Side-chain changes in a minibinder for an immunity protein 63 domain

The target was an immunity protein 63 domain-containing protein from Weeksellaceae.

Target sequence: MESQKLEIQINELADKIDVPLGLIPKINEANDYAKPFIDVGVGDIFYYVIRECGVEYERILYKDKDELLYRIFKDITFEMVANDELKNRNNHQDFRIILFKKQEELMRLLDDHWGGLIKSENDKYME

Starting binder sequence: NKEALISLRSLAIEFLKLIIELISFKEKNKGSSSESAKEEWKKLKEREEELEDRYDKMEESGELEKIKDNEEGKENKEIIEKFKDELKKELAKN

Folding the sequences together gives this model.
Amino acid sequence: MESQKLEIQINELADKIDVPLGLIPKINEANDYAKPFIDVGVGDIFYYVIRECGVEYERILYKDKDELLYRIFKDITFEMVANDELKNRNNHQDFRIILFKKQEELMRLLDDHWGGLIKSENDKYME
Amino acid sequence: NKEALISLRSLAIEFLKLIIELISFKEKNKGSSSESAKEEWKKLKEREEELEDRYDKMEESGELEKIKDNEEGKENKEIIEKFKDELKKELAKN
């Protein structure tokens, strides 16, 4: 039930910004080779599990579903804009400006507050 | 060989993240040698070595050979090679 509600919510947000299916994290399924997944615990506890090369590097506890969703979509939107930048990179401008602006735009389409949060986080790289 | 392509793409993105961090470090510290700057520099060098080791392991395991004729695989391999060269030059200057 909680995992079904979370899955529906993730898919609804992903549809708003046309997230490729391969970027959407799986829930309670640990066989994803290179992608994060979500373990749903008891009592509205969530773990965001980050793997690299089939090895679990980090398991992050979330007790707030909104904070979990923010982190999920921060990672998704960064990968989306990074993939575009890697394919279309030019030598004419600071790529960080374009990349961060595109990520902020995607996050604001999902939640205006998230757009503000990601802008604040990314601005620290530009100081 | 979908898994190898995903792994290589993820690695290319990790290199991009490191380049962003390195640029931020240099802009903030502009030749500074404070102890906190030296410690952050050490962490950047350690991360570069970790990412390069992951790339080398993909080559040693034959994963890169499996995708040598795949266009996405070729592009991401070339991107990683460029990022490695850029990072090595920048990390050697300090």

All structures and effects on binding were computed rather than measured.

Our model estimated that Lys57Arg, in the binder's second helix, greatly boosted binding. The lysine had no stable partner, whereas the longer arginine hydrogen-bonded to target Tyr57. Elsewhere, binder Arg9 formed a salt bridge with target Glu79, and like-charge pairings with target Lys35 and Glu52 disappeared, although a salt bridge to Glu52 was also lost. The gain may have reflected this wider resettling. The mutant became the incumbent.

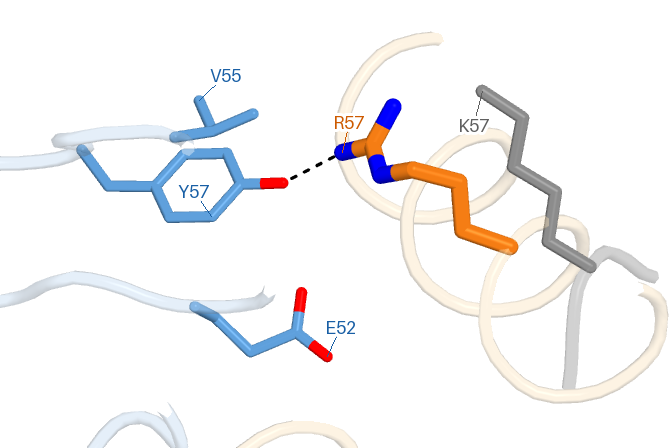
Lys57Arg beside target Glu52, Val55 and Tyr57, with the old side chain in gray, the new in orange and target residues in blue. Dashes in these pictures mark polar contacts in a single prediction; a bond that most other predictions lack is treated as absent in the text.

After Ile6Pro, in the first helix, the predicted affinity was lower. Isoleucine had rested against target Tyr33, which proline scarcely reached, and binder Arg9 lost its salt bridge. Proline lacks a backbone amide hydrogen and may also have disturbed the helix. The incumbent was kept.

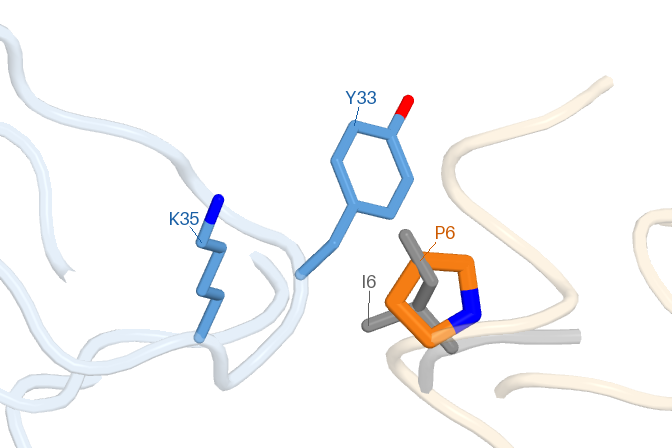
Ile6Pro with target Tyr33 and Lys35.

For Ser10Val/Glu21Leu, both in the first helix, modelled binding held steady. Valine and leucine turned glancing contacts with target Ala34 and Tyr125, respectively, into closer packing. The added nonpolar contact brought no evident net benefit, and neither mutation was retained.

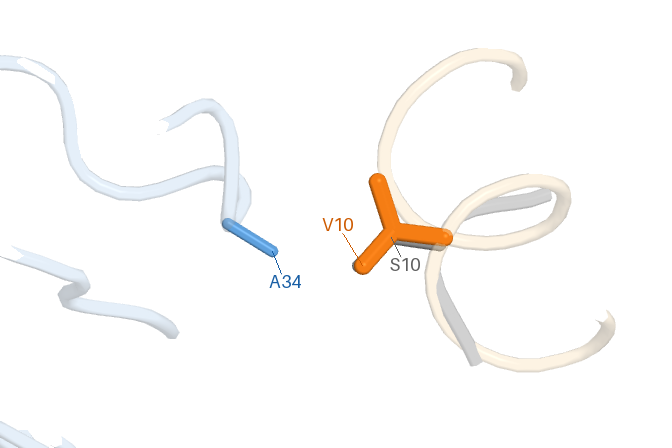
Ser10Val with target Ala34.

With Ile13Thr/Arg54Gln, the target was expected to be held more weakly, and the pair was dropped. Threonine still met target Phe78 and Glu79, but offered less nonpolar surface. In the second helix, glutamine exchanged the arginine's packing against target Tyr57 for a hydrogen bond to target Glu52, while binder Ser7 lost its contacts and Ser10 gained hydrogen bonds. Either mutation could have been responsible.

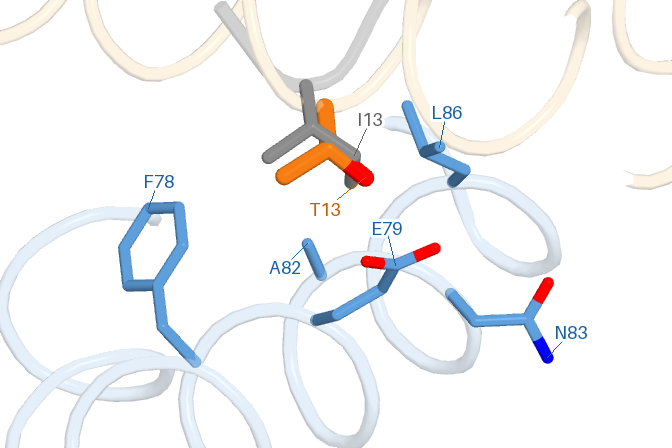
Ile13Thr with target Phe78, Glu79, Ala82, Asn83 and Leu86.

When Leu16Asp/Glu27Arg was introduced into the first helix, predicted binding weakened sharply. Leucine had lain against target Leu86, and glutamate had formed a salt bridge with target Arg96, but the mutant could not be placed reliably on the target. Burying a carboxylate and bringing two arginines together were both plausible causes. The incumbent stood.

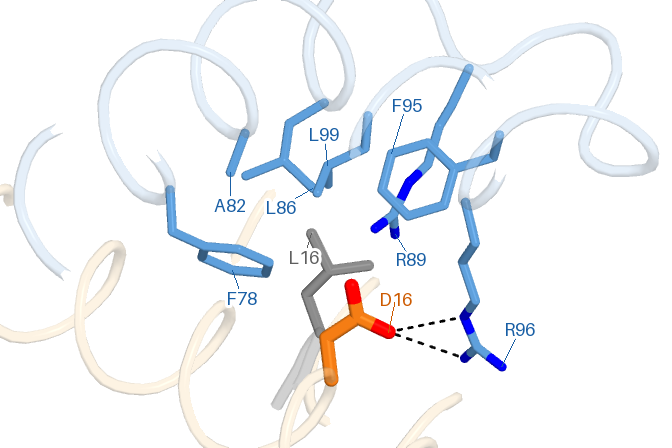
Leu16Asp amid target Phe78, Ala82, Leu86, Phe95 and Leu99.

The model estimated that Ser24Lys/Phe83Leu severely diminished binding, and the pair was discarded. Binder Ser24 had sat against target Tyr125, and Phe83, in the fourth helix, against target Leu86. The mutant's binding mode was too uncertain to assign contacts. A long cation may have fitted poorly near target Arg96 and Lys124, although the smaller leucine could also have contributed.

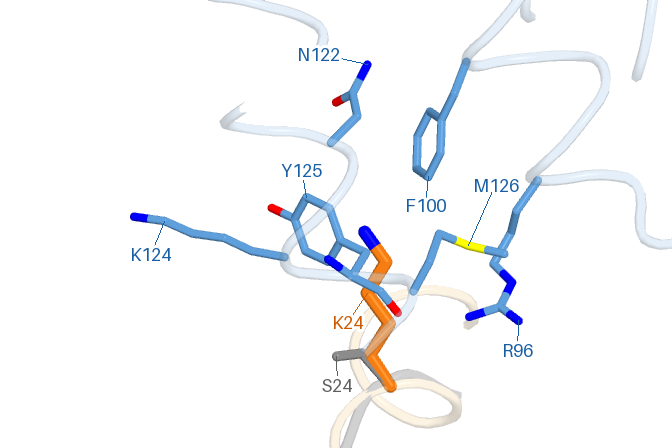
Ser24Lys, laid onto the earlier design's pose, near target Arg96, Phe100, Lys124 and Tyr125.

After Glu49Gln/Phe83Met, the computed affinity was higher, and both mutations were carried forward. Binder position 49, in the second helix, had no lasting target contact before or after, and methionine met target Leu86 as phenylalanine had. The contacts did not explain the gain, though a more flexible side chain or the removal of a negative charge may have helped.

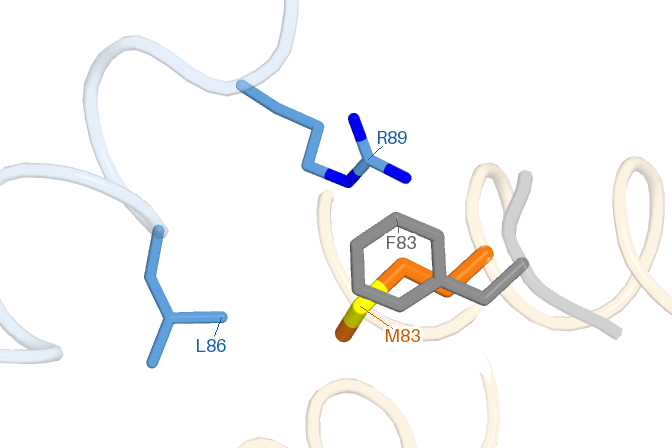
Phe83Met with target Leu86 and Arg89.

In the case of Ile13Leu/Met58Leu, predicted binding improved. Binder Leu13 kept the contacts with target Phe78 and Glu79 and also reached Leu86. In the second helix, Leu58 settled against target Glu52, which methionine had only grazed. Binder Ile6 and Ile19 gained contacts with target Lys35 and Phe95, respectively, and Arg9 hydrogen-bonded to the backbone of target Glu79. Together these suggested a closer fit, and the double mutant became the incumbent.

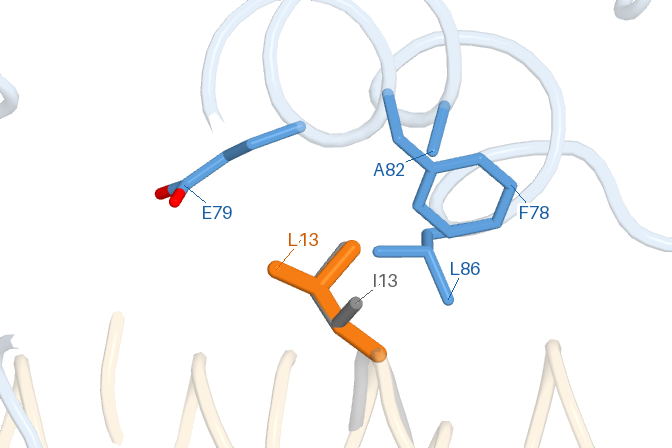
Ile13Leu with target Phe78, Glu79, Ala82 and Leu86.

With Glu3Pro/Glu14Asp, the modelled hold on the target was about equally tight, so the incumbent remained. Proline preserved the contact with target Tyr33, and neither acid at binder position 14 had a regular partner. Proline is generally easier to accommodate in a helix's opening turn, which may explain the contrast with position 6.

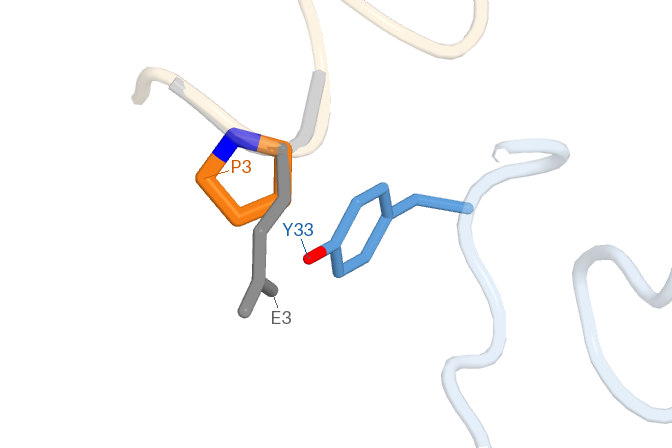
Glu3Pro with target Tyr33.

Once Ser24Asp/Leu58Asn was introduced, predicted binding fell steeply, and the pair was rejected. Aspartate still touched target Tyr125 but lost the serine's hydrogen bond to its backbone, probably because a carboxylate cannot donate one. Asparagine gave up the leucine's contact with target Glu52, and binder Ile6, Ser7 and Arg9 also lost interactions. The two mutations' effects could not be separated.

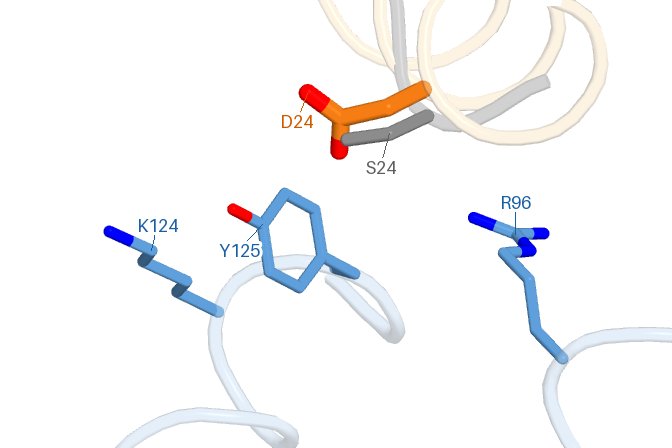
Ser24Asp with target Arg96, Lys124 and Tyr125.

By the model's estimate, Ser61Asn/Lys77Arg left binding essentially unchanged. Asparagine, in the second helix, made fuller contact with target Cys53 than serine had, apparently to little effect. Binder position 77, in the fourth helix, engaged the target with neither basic residue. The pair was not adopted.

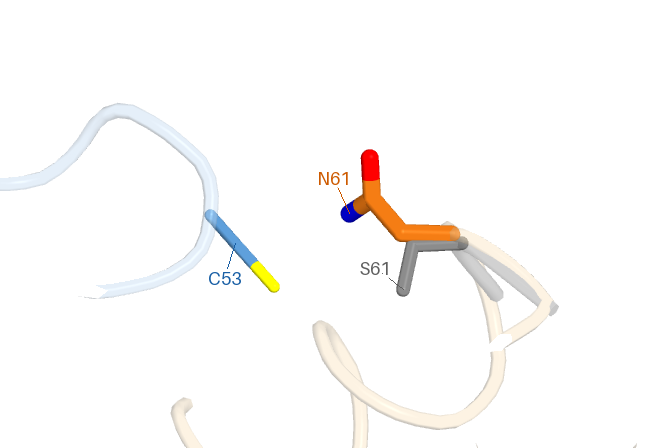
Ser61Asn with target Cys53.

After Ile6Thr/Glu63Ile, the predicted affinity was much the same, and the incumbent was retained. Threonine, β-branched like isoleucine, maintained the contacts with target Tyr33 and Lys35, suggesting that this site did not need a fully nonpolar residue. Binder position 63, in the third helix, only brushed target Cys53 in either form.

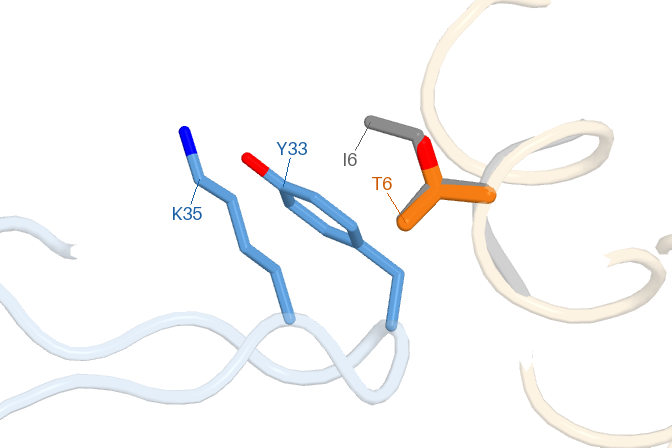
Ile6Thr with target Tyr33 and Lys35.

For Glu78Lys, computed binding held. Neither side chain at this fourth-helix position made a persistent target contact, which probably explained why reversing the charge mattered so little. The mutation was set aside.

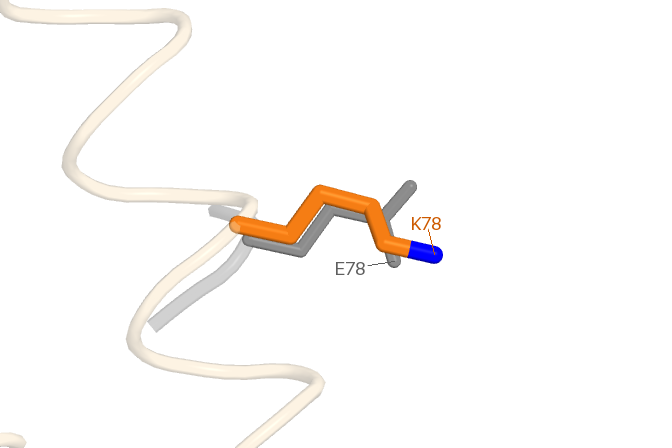
Glu78Lys, with no target residue close enough to be drawn.

With Ile19Met/Glu27Asp, both in the first helix, the target was expected to be held about as tightly. Methionine only skimmed target Arg89 and Phe95, where isoleucine had leaned on the latter. Aspartate kept the salt bridge to target Arg96, escaped the like charge of Asp94 and hydrogen-bonded to Gln93, while binder Arg9 and Met83 lost contacts. Gains and losses may have cancelled, and the incumbent stayed.

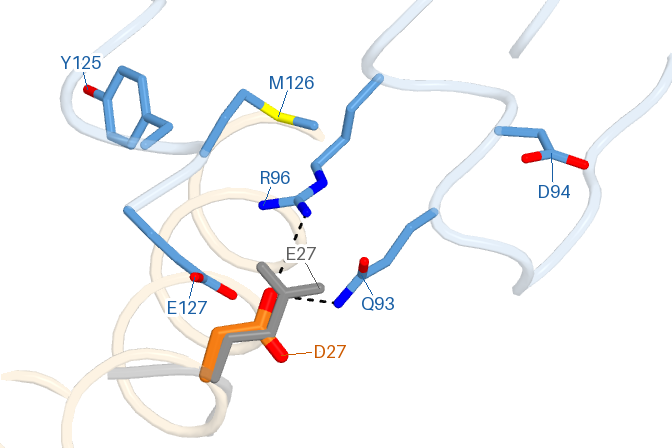
Glu27Asp with target Gln93, Asp94, Arg96 and Tyr125.

When Glu27Asp was introduced alone, predicted binding stayed about the same, and it was not kept. The shorter acid again bridged to target Arg96 and avoided Asp94, this time without bonding to Gln93. Either side-chain length appeared adequate.

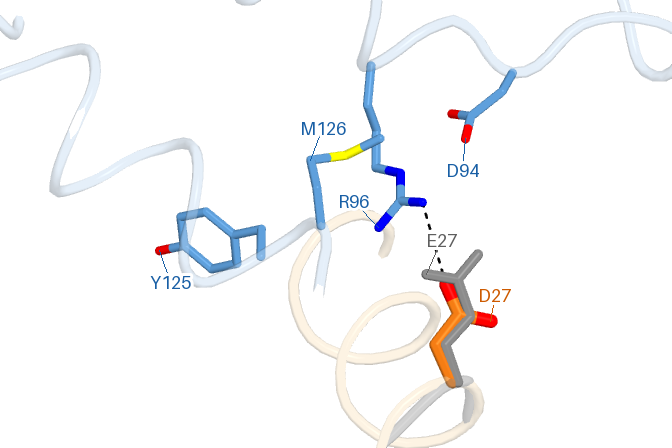
Glu27Asp with target Asp94, Arg96, Tyr125 and Met126.

Our model estimated that Arg57Ala did not appreciably change binding. Alanine lost the hydrogen bond to target Tyr57 and the packing against Val55, and barely reached Cys53. Meanwhile, binder Glu75 gained a contact with target Lys87, and Leu16 lost one with target Glu85. The arginine's own contacts thus seemed dispensable in this background and may not have explained its earlier benefit. The incumbent kept Arg57.

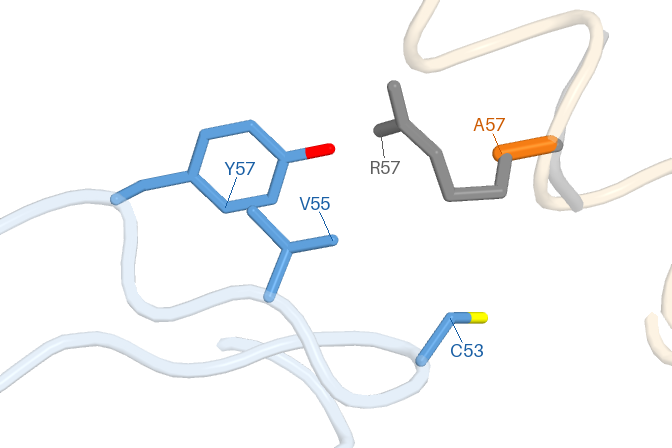
Arg57Ala with target Cys53, Val55 and Tyr57.

After Ile23Asn/Glu27Asp, the computed affinity was similar, and neither mutation was taken up. Asparagine, in the first helix, lost the isoleucine's contact with target Phe95 but still lay against Arg96. Aspartate retained its salt bridge to target Arg96, here remaining near Asp94. Binder position 23 therefore appeared to tolerate a polar residue.

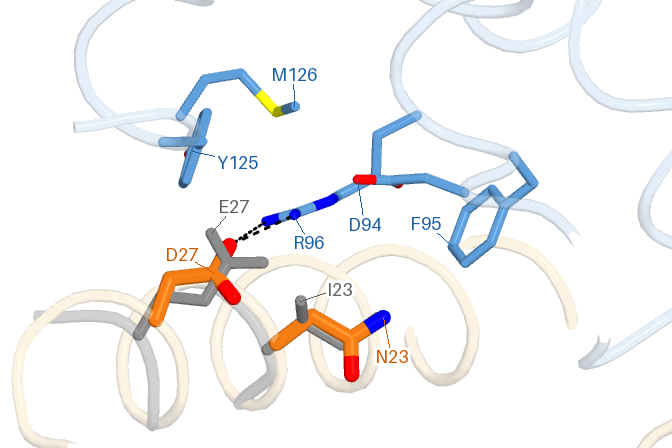
Ile23Asn/Glu27Asp with target Asp94, Phe95, Arg96 and Tyr125.

The best design overall carried Ile13Leu/Glu49Gln/Lys57Arg/Met58Leu/Phe83Met. It was predicted to bind far better than the starting binder, with a confidently modelled interface.

Final binder sequence: NKEALISLRSLALEFLKLIIELISFKEKNKGSSSESAKEEWKKLKEREQELEDRYDRLEESGELEKIKDNEEGKENKEIIEKMKDELKKELAKN

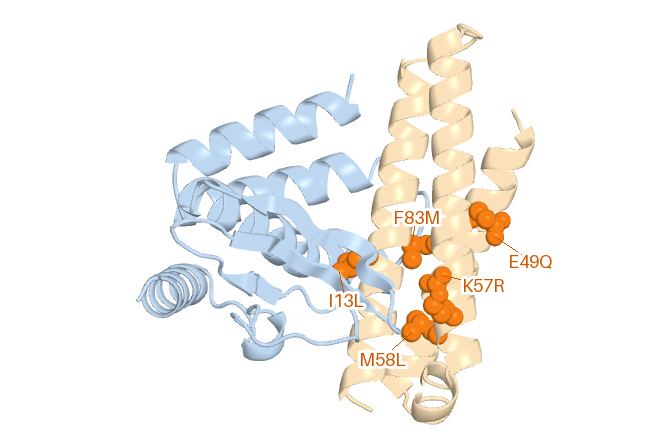
The final complex, with the target in pale blue, the binder in pale orange and side chains that differ from the start as orange spheres.

Taken together, the predictions favored a first helix presenting nonpolar side chains to target Phe78, Leu86 and Phe95. Binder Leu13, Leu16 and the unvaried Ile20 formed this core, flanked by Met83 against target Leu86 and Leu58 against target Glu52. Around it, the favored design placed a small hydrogen-bond donor, Ser24, at the backbone of target Tyr125, an acid at position 27 opposite target Arg96, and Arg9 and Arg54 opposite target Glu79 and Glu52. Arginine was preferred to lysine at binder position 57, although alanine later served about as well.

The predictions disfavored proline at binder position 6. They also argued against polar replacements at 13, 16 and 58, glutamine at 54, either charge at 24, a positive charge at 27 and leucine at 83, though each of these was tested only alongside another mutation. Added contact at peripheral binder positions 10, 21 and 61 brought no predicted gain.